# A nanobody meets a strand and a helix

How do you grip a protein surface that offers an exposed strand, a hydrophobic patch and a scattering of charges? The strand asks for hydrogen bonds, the patch for a matching shape, and each charge for water or a partner. That is our problem on a DUF4177 domain-containing protein from Desulfobulbales.

Here is the target: MKIIIGIFQNKEEVTKFHKYRMLDISSLTEVGPFFSKNQALSWMKELHSQIDNSEVAYIPENGDSKLKWYGFTFEE

And here is the starting nanobody: QVQLVESGGGLVQAGDSLRLSCAASGRTSSINLMAWFRQAPGKEREFVAAIMLRIGFTYYADSVRGRFTISKDNAKNTVNLRMNSLKSEDTAIYYCAADTSRSIGNFAPPEEYDYWGQGTQVTVSS

Structure prediction before any mutation:
């Protein structure tokens, strides 16, 4: 089992991503809120460091500093 | 529903190790997060450690990081807490907790967890 990891602000990002990667939506787990991109990135890096069979697969290029952040995982 | 039963508590001396176990029964496939909390006399229930069961991610309170290890045994639907280098301030009733939500908030607030065990006493003498 491979763990697919990402961070996001809007649920639509996860919806588009899972379809693009053909991931099973029933394996989705969300974590948060995080109050900055750096907090979400820290969670993501820690998770990736703990799980050998994992991939950091989604980090938005841009972000809105007024919105909260979240993490997600899928099981592939 | 989910039922949780803790075991492994007891009286030990400072510097000793102890292993707690939490057995889950019922609709265990719905559990996504399990945690240990503790409550010393006159204090509020305090977060100790958590594990996201599906992926194996672990998280610890600063006061126990490096001394305690949370782990899962998938074959037996159990979560363990190995406590090394015990101190008198670790004396407490230890509670197992579980959350069945796929949307996981902060690990530390007790309100994140829907199911609780009855607790097991750990006493560390000097």
């Amino acid at each position: 089992m491979k763990i697919i990891i990402g961070i996001f602000q809007n649920k639509e990002e996860v919806t588009k991503f899972h379809k693009y990667r053909m991931l099973d939506i029933s394996s989705l787990t969300e974590v948060g809120p995080f109050f900055s991109k750096n907090q979400a990135l820290s969670w993501m890096k820690e998770l990736h460091s703990q799980i050998d069979n994992s991939e950091v697969a989604y980090i938005p290029e841009n972000g809105d500093s007024k919105l909260k952040w979240y993490g997600f995982t899928f099981e592939e | 529903q989910v039922q949780l039963v803790e075991s492994g508590g007891g009286l030990v001396q400072a510097g000793d190790s102890l292993r707690l176990s939490c057995a889950a029964s019922g609709r265990t496939s719905s559990i996504n997060l399990m945690a240990w909390f503790r409550q010393a006399p006159g204090k509020e229930r305090e977060f100790v450690a958590a594990i996201m069961l599906r992926i194996g991610f672990t998280y610890y309170a600063d006061s126990v990081r490096g001394r305690f290890t949370i782990s899962k045994d998938n074959a037996k639907n159990t979560v363990n807490l190995r406590m090394n280098s015990l101190k008198s301030e670790d004396t407490a009733i230890y509670y197992c907790a579980a959350d069945t939500s796929r949307s996981i908030g902060n690990f530390a607030p007790p309100e994140e967890y829907d199911y609780w065990g009855q607790g097991t006493q750990v006493t560390v003498s000097s």

Every structure and every effect on binding that follows is computed, and none is measured. Numbering runs sequentially along each chain, with no antibody scheme.

At the start, the binder's CDR2 loop covers the hydrophobic patch, with Phe57 against a target helix and Thr58 hydrogen-bonded to target Gln50. CDR3 pairs its backbone with the target at Glu30 and Gly32. Each candidate mutates the current lead, initially this design, and is compared with it.

## 1. Position 59

We begin with p.Tyr59Thr in CDR2, where the tyrosine has no steady contact with the target. The modelled interaction gets stronger, and this becomes the current lead. Threonine makes no steady contact either, but binder Phe107 now rests against target Val31, so the benefit may be indirect.

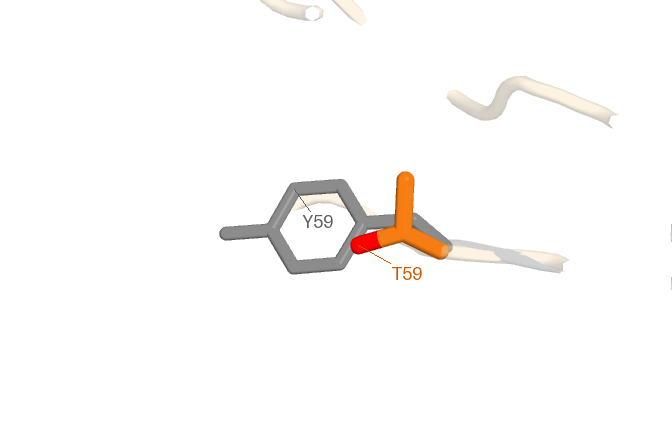
The p.Tyr59Thr site has no target residue near enough to draw; close-ups show the old side chain gray, the new one orange and target residues blue. Only one of the repeated predictions is pictured each time, with dashes for its possible hydrogen bonds; a bond that most other predictions lack is treated as absent in the text.

## 2. Position 103

Next is p.Ser103Arg in CDR3, where serine just grazes target Glu30. This candidate comes out far behind in the prediction and is set aside. Arginine also only grazes Glu30, while binder Met52, Ile55 and Arg102 lose contacts with target Val31, Leu47 and Ser27, respectively. The larger side chain seems to unsettle both loops.

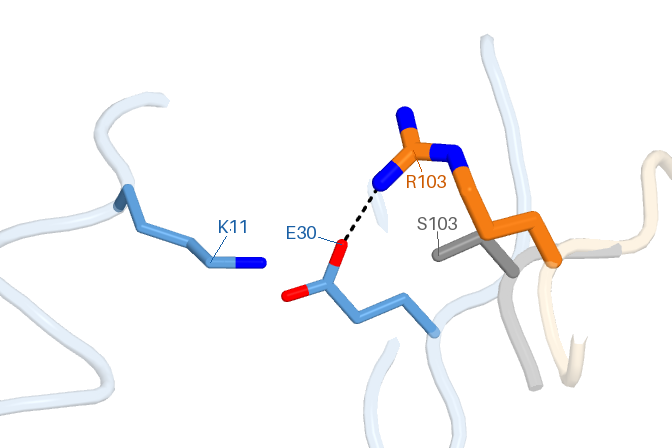
Here is p.Ser103Arg with target Lys11 and Glu30.

## 3. Positions 103, 107 and 109

Now take p.Ser103Arg + p.Phe107Asp + p.Pro109Ala, all in CDR3. Ser103 brushes target Glu30, Phe107 lies against target Val31, and Pro109 has no steady partner. The combination is predicted to stabilize the complex, and all three mutations join the current lead.

Arg103 now forms a salt bridge with Glu30, despite the like charge of target Lys11 nearby. Asp107 and Ala109 make no steady contact. Since arginine alone fared badly, one or both may let the loop position it better, but we cannot separate their roles.

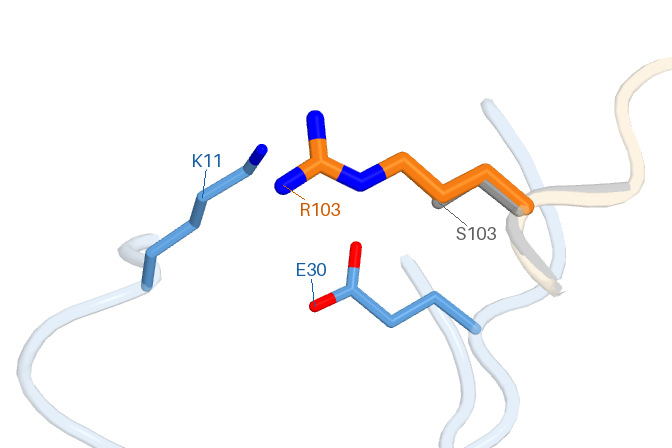
The p.Ser103Arg mutation of this combination appears with target Lys11 and Glu30.

## 4. Position 55

In CDR2, p.Ile55Asn replaces a side chain nestled against target Ile3 and Leu47. The mutation is expected to reduce affinity sharply, and we discard it. No reliable binding arrangement emerges. Presumably an amide, which needs hydrogen-bond partners, is poorly served by these hydrocarbon neighbours.

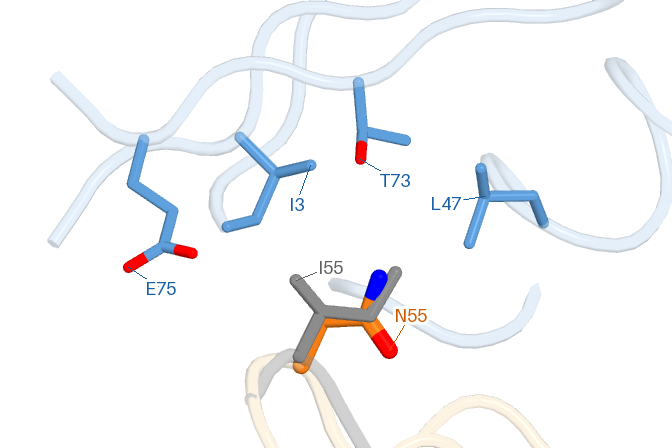
With the variant laid onto the earlier pose, p.Ile55Asn sits among target Ile3, Leu47, Thr73 and Glu75.

## 5. Position 102

Consider p.Arg102Met in CDR3. The arginine lies against target Ser27, hydrogen-bonds to Thr29 and to the backbone of Ser27 and Leu28, and pairs its own backbone with Glu30. The modelled interaction gets weaker, so arginine stays.

Methionine merely skims Glu30, although binder Arg54 gains contact with Ser27. It has much of arginine's length but no side-chain hydrogen-bond donors, which probably explains the loss.

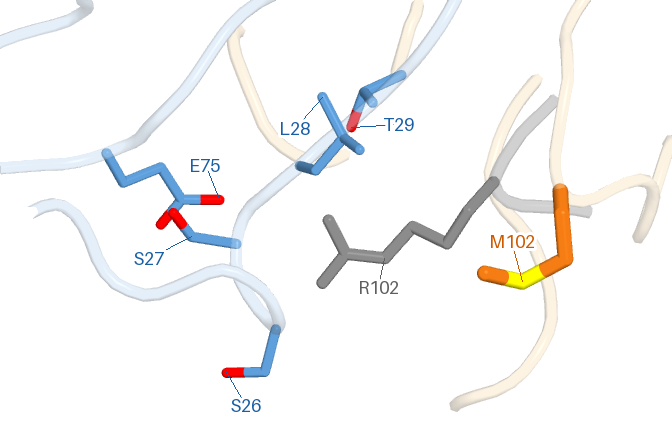
We see p.Arg102Met with target Ser26 through Thr29, and Glu75.

## 6. Position 57

With p.Phe57Leu we change the CDR2 ring that lies across target Trp43, Glu46, Leu47 and Gln50. This is predicted to destabilize the complex severely, and the current lead stands. The binder's placement becomes uncertain. Leucine is hydrophobic too, so the helix apparently needs the breadth of a flat ring.

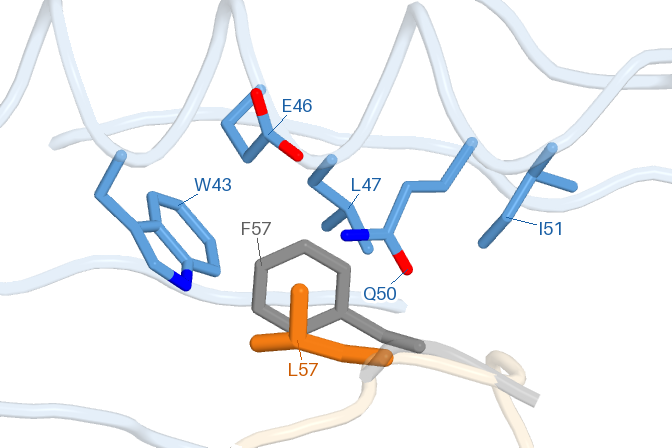
Target Trp43, Glu46, Leu47, Gln50 and Ile51 surround p.Phe57Leu.

## 7. Positions 54, 55 and 105

Next comes p.Arg54Leu + p.Ile55Val + p.Gly105Phe. In CDR2, Arg54 forms a salt bridge with target Glu75 and Ile55 meets target Ile3 and Leu47; in CDR3, Gly105 grazes target Gly32. The candidate falls far behind in the prediction and is dropped.

There is no dependable complex to inspect. Losing a charge pair, shortening a hydrophobic side chain and adding bulk could each contribute.

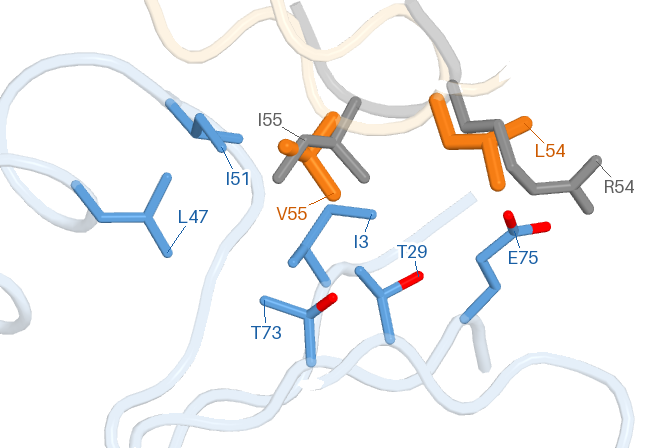
Here p.Ile55Val and p.Arg54Leu appear near target Ile3, Thr29, Leu47 and Glu75.

## 8. Position 52

The mutation p.Met52Asn alters a CDR2 residue that now touches target Thr29 and Val31 only lightly. The modelled interaction gets much weaker, and methionine stays. No convincing binding mode remains, which such faint contacts hardly explain. Perhaps methionine supports the loop or helps shield Val31 from water.

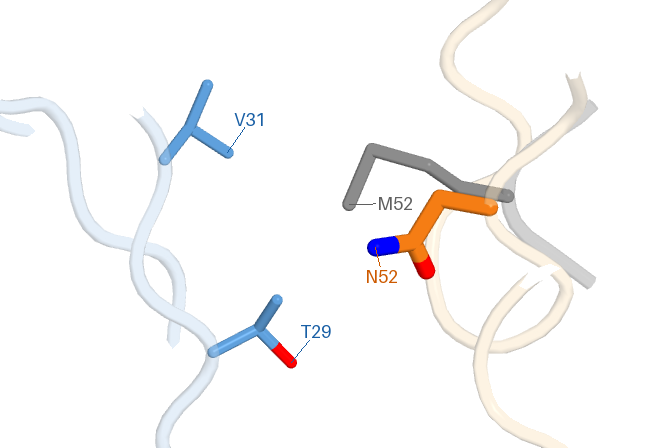
This view shows p.Met52Asn with target Thr29 and Val31.

## 9. Position 105

In CDR3, p.Gly105Glu puts an acid where glycine brushes target Gly32. It is expected to enhance affinity, and the candidate becomes the current lead. Glutamate makes only glancing contact with target Gly32 and Pro33, with no salt bridge. The contacts leave the gain unexplained, though replacing glycine might steady the loop.

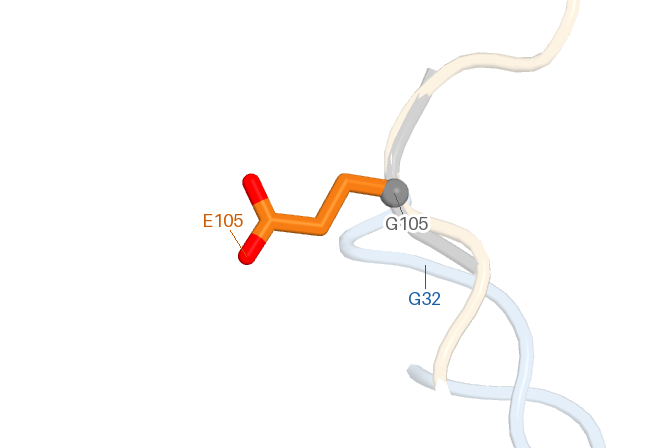
The p.Gly105Glu mutation appears beside target Gly32.

## 10. Position 102

What about p.Arg102Tyr? The arginine, remember, hydrogen-bonds along target Ser27 to Thr29 and pairs its backbone with Glu30. Tyrosine comes out far behind in the prediction and is not kept.

The ring leans on target Leu28 and Glu30, and the backbone pairing survives. Binder Met52 and Arg103 also settle against target Thr29 and Glu30, respectively. Evidently this added contact cannot replace the hydrogen bonds of arginine's side chain.

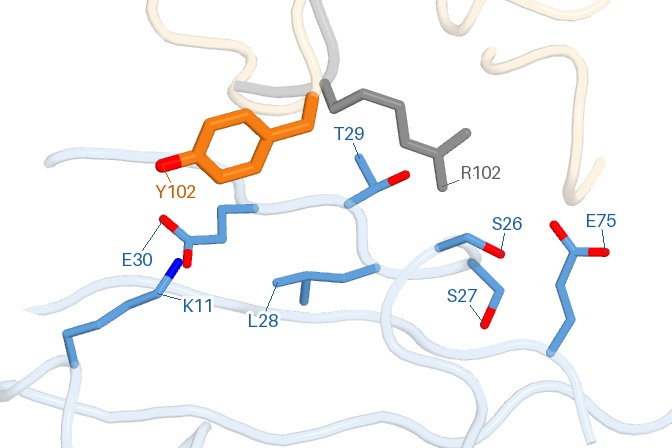
Here p.Arg102Tyr is drawn with target Lys11, Ser26 through Glu30, and Glu75.

## 11. Position 54

With p.Arg54Tyr we change the CDR2 arginine that rests on target Glu75 and pairs with its charge. The mutation is predicted to destabilize the complex, so we keep the current lead. Tyrosine only brushes target Met1 and Glu75, and the missing salt bridge is the likely cost.

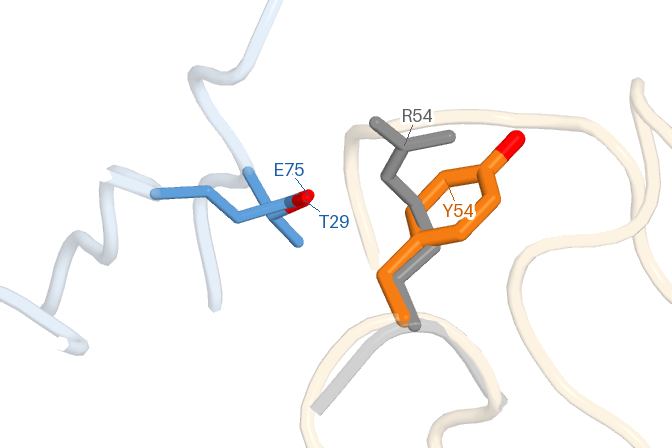
Target Thr29 and Glu75 accompany p.Arg54Tyr.

## 12. Position 57

Now p.Phe57Arg replaces the ring covering target Trp43, Glu46, Leu47 and Gln50. The modelled interaction gets far weaker, and the mutation is dropped. The prediction cannot place the binder with confidence. Arginine could in principle pair with Glu46, but a flexible, charged chain is probably poor cover for Trp43 and Leu47.

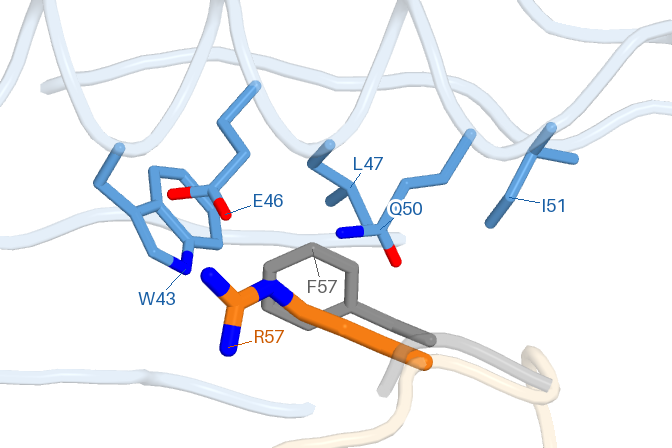
We see p.Phe57Arg facing target Trp43, Glu46, Leu47, Gln50 and Ile51.

## 13. Positions 55, 56 and 57

The candidate p.Ile55Val + p.Gly56Ala + p.Phe57Gln rewrites a stretch of CDR2. Ile55 contacts target Ile3 and Leu47, Gly56 skims target Gln50 and Ile51, and Phe57 covers the helix. Affinity is expected to drop steeply, and none of these is kept.

No trustworthy pose results. Losing the ring could suffice, judging by the single mutations at 57, but the other changes may contribute.

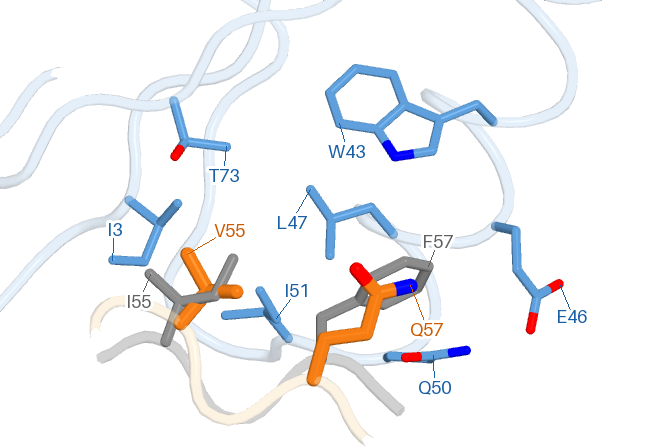
Here p.Ile55Val and p.Phe57Gln appear with target Ile3, Trp43, Glu46, Leu47 and Gln50.

## 14. Positions 32, 104 and 105

Take p.Asn32Tyr + p.Ile104Phe + p.Glu105Gly. Binder Asn32, in CDR1, has no steady contact; Ile104 pairs its backbone with target Glu30 and Gly32; Glu105 grazes target Gly32 and Pro33. The set is predicted to destabilize the complex greatly and is discarded.

The binding geometry is unresolved. Earlier leads held their pose with Gly105, so the new rings are the likelier cause, though neither is isolated.

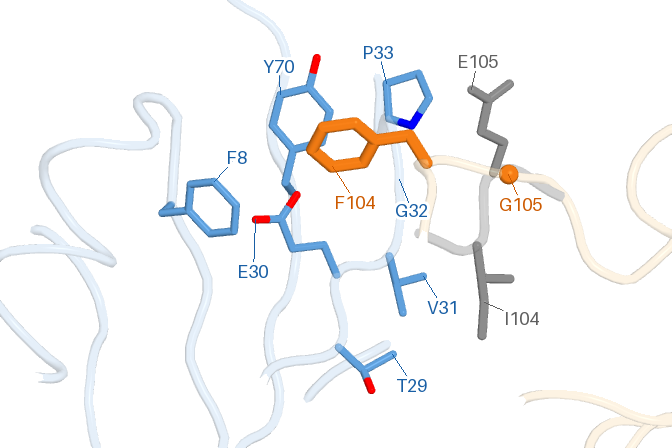
Laid onto the earlier pose, p.Ile104Phe and p.Glu105Gly appear with target Phe8, Thr29 through Pro33, and Tyr70.

## 15. Positions 56, 57 and 102

Next is p.Gly56Ser + p.Phe57Tyr + p.Arg102Tyr. Gly56 lightly touches target Gln50 and Ile51, Phe57 spans Trp43 to Gln50 on the target helix, and Arg102 hydrogen-bonds along target Ser27 to Glu30. This comes out far behind in the prediction, leaving the current lead unchanged.

Ser56 grazes Gln50, Tyr57 retains only Leu47 and Gln50, and binder Thr58 loses a hydrogen bond to Gln50. Tyr102 stays against Glu30, still backbone-paired, and hydrogen-bonds to target Lys11. Binder Arg103 gains contact with target Glu30 and Tyr70, and Glu105 with Gly32. Tyr102 was already very costly alone, so we cannot judge the other two mutations.

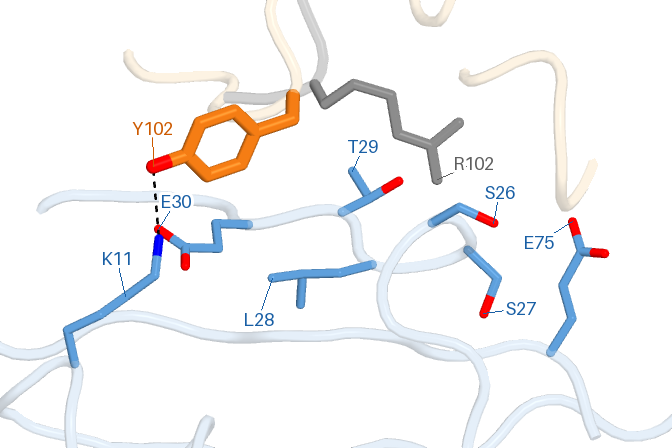
The p.Arg102Tyr mutation of this set appears with target Lys11, Ser26 through Glu30, and Glu75.

## 16. Position 57

With p.Phe57Asn, a small amide replaces the ring lying on target Trp43, Glu46, Leu47 and Gln50. The predicted affinity falls sharply, so phenylalanine stays. No credible arrangement is found, probably because asparagine supplies neither the area nor the hydrophobicity.

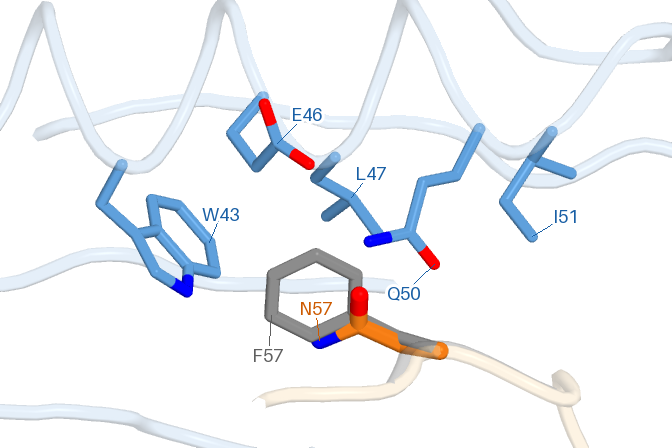
Laid onto the earlier pose, p.Phe57Asn faces target Trp43, Glu46, Leu47, Gln50 and Ile51.

## 17. Positions 102, 103 and 104

In CDR3 we have p.Arg102Ile + p.Arg103Tyr + p.Ile104Phe. Arg102 hydrogen-bonds along target Ser27 to Glu30, Arg103 forms a salt bridge with Glu30 near Lys11, and Ile104 pairs with the target backbone. The modelled interaction gets much weaker, and we set the candidate aside.

The binder has no well-defined position. Removing both arginines plausibly strips away polar anchors, though we cannot divide the blame among the mutations.

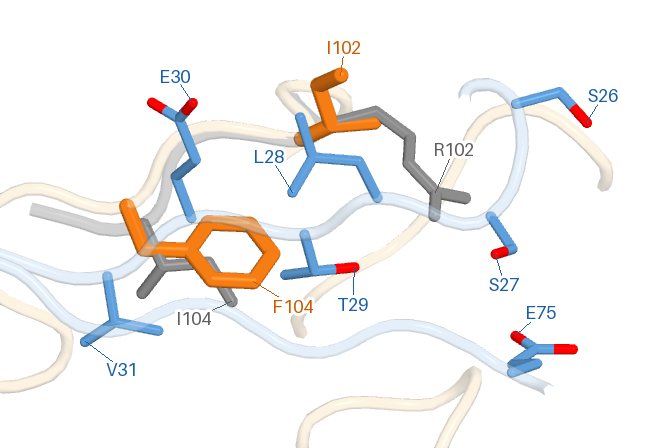
Here p.Arg102Ile and p.Ile104Phe appear with target Ser26 through Val31, and Glu75.

## 18. Position 104

The mutation p.Ile104Ser changes a residue whose backbone hydrogen-bonds to target Glu30 and Gly32. It is predicted to destabilize the complex markedly and is not kept. Yet serine preserves the same backbone bonds, so contacts do not explain this. Isoleucine may favor the extended backbone shape or shelter those bonds from water.

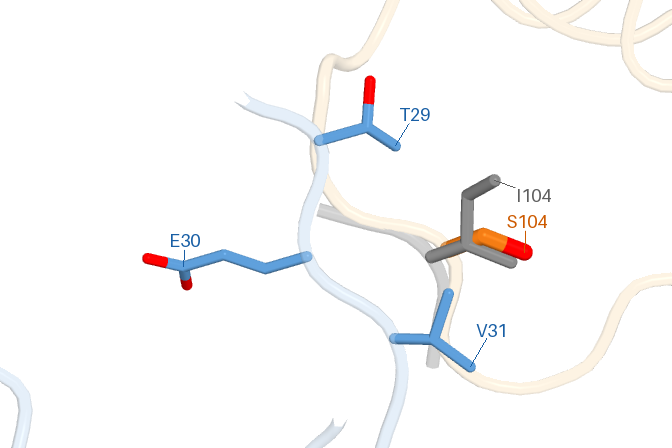
We see p.Ile104Ser beside target Thr29, Glu30 and Val31.

## 19. Position 55

Consider p.Ile55Phe, at the CDR2 residue tucked against target Ile3 and Leu47. It lands far behind in the prediction, and isoleucine stays. The pose becomes unreliable. With both polar asparagine and bulky phenylalanine faring badly, this spot seems to select for shape as well as hydrophobicity.

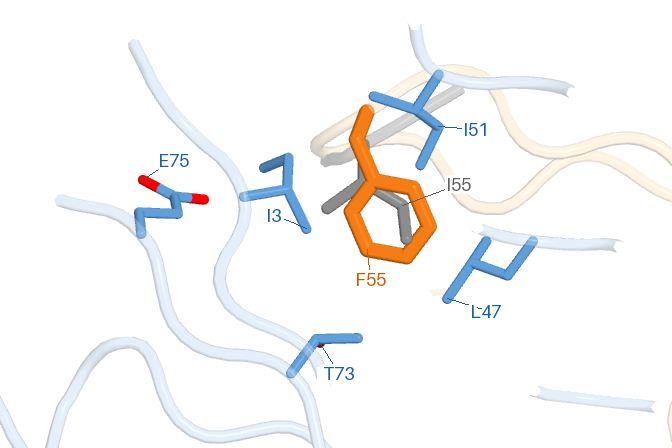
Target Ile3, Leu47, Ile51, Thr73 and Glu75 surround p.Ile55Phe.

## What this target asks of a binder

The best design overall is candidate 9, carrying p.Tyr59Thr + p.Ser103Arg + p.Gly105Glu + p.Phe107Asp + p.Pro109Ala. It comes out far ahead of the start in the prediction, with a confidently modelled interface.

Its sequence is: QVQLVESGGGLVQAGDSLRLSCAASGRTSSINLMAWFRQAPGKEREFVAAIMLRIGFTTYADSVRGRFTISKDNAKNTVNLRMNSLKSEDTAIYYCAADTSRRIENDAAPEEYDYWGQGTQVTVSS

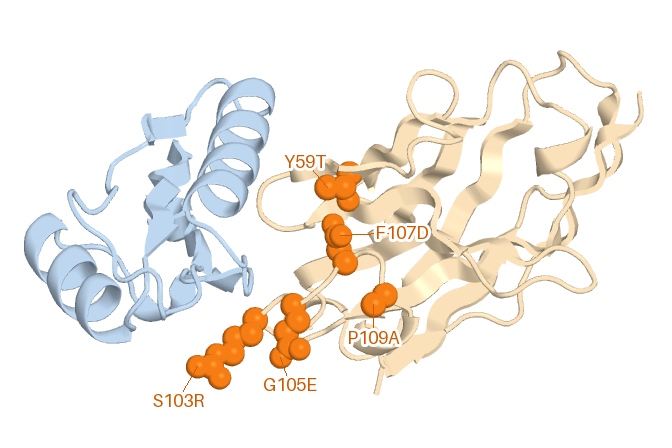
The final complex shows the target in pale blue, the binder in pale orange, and side chains that differ from the start as orange spheres.

In CDR2, the predictions favor a fitted hydrophobic core: Phe57 across the target helix, Ile55 against target Ile3 and Leu47, and Met52 retained nearby. At its rim, Arg54 pairs with target Glu75 and Thr58 hydrogen-bonds to target Gln50.

In CDR3, they favor backbone pairing with target Glu30 and Gly32, with isoleucine at 104 and the hydrogen-bond donors of Arg102 directed at target Ser27 to Thr29. Arg103 can form a salt bridge with Glu30, but is favored here only in the company of Asp107 and Ala109.

They argue against giving up the ring at 57, putting a polar or bulky residue at 55, shrinking 104 to serine, or trading the arginines at 54 and 102 for neutral side chains. The predicted gains come around the edges, as with Thr59 and Glu105, while those central anchors stay in place.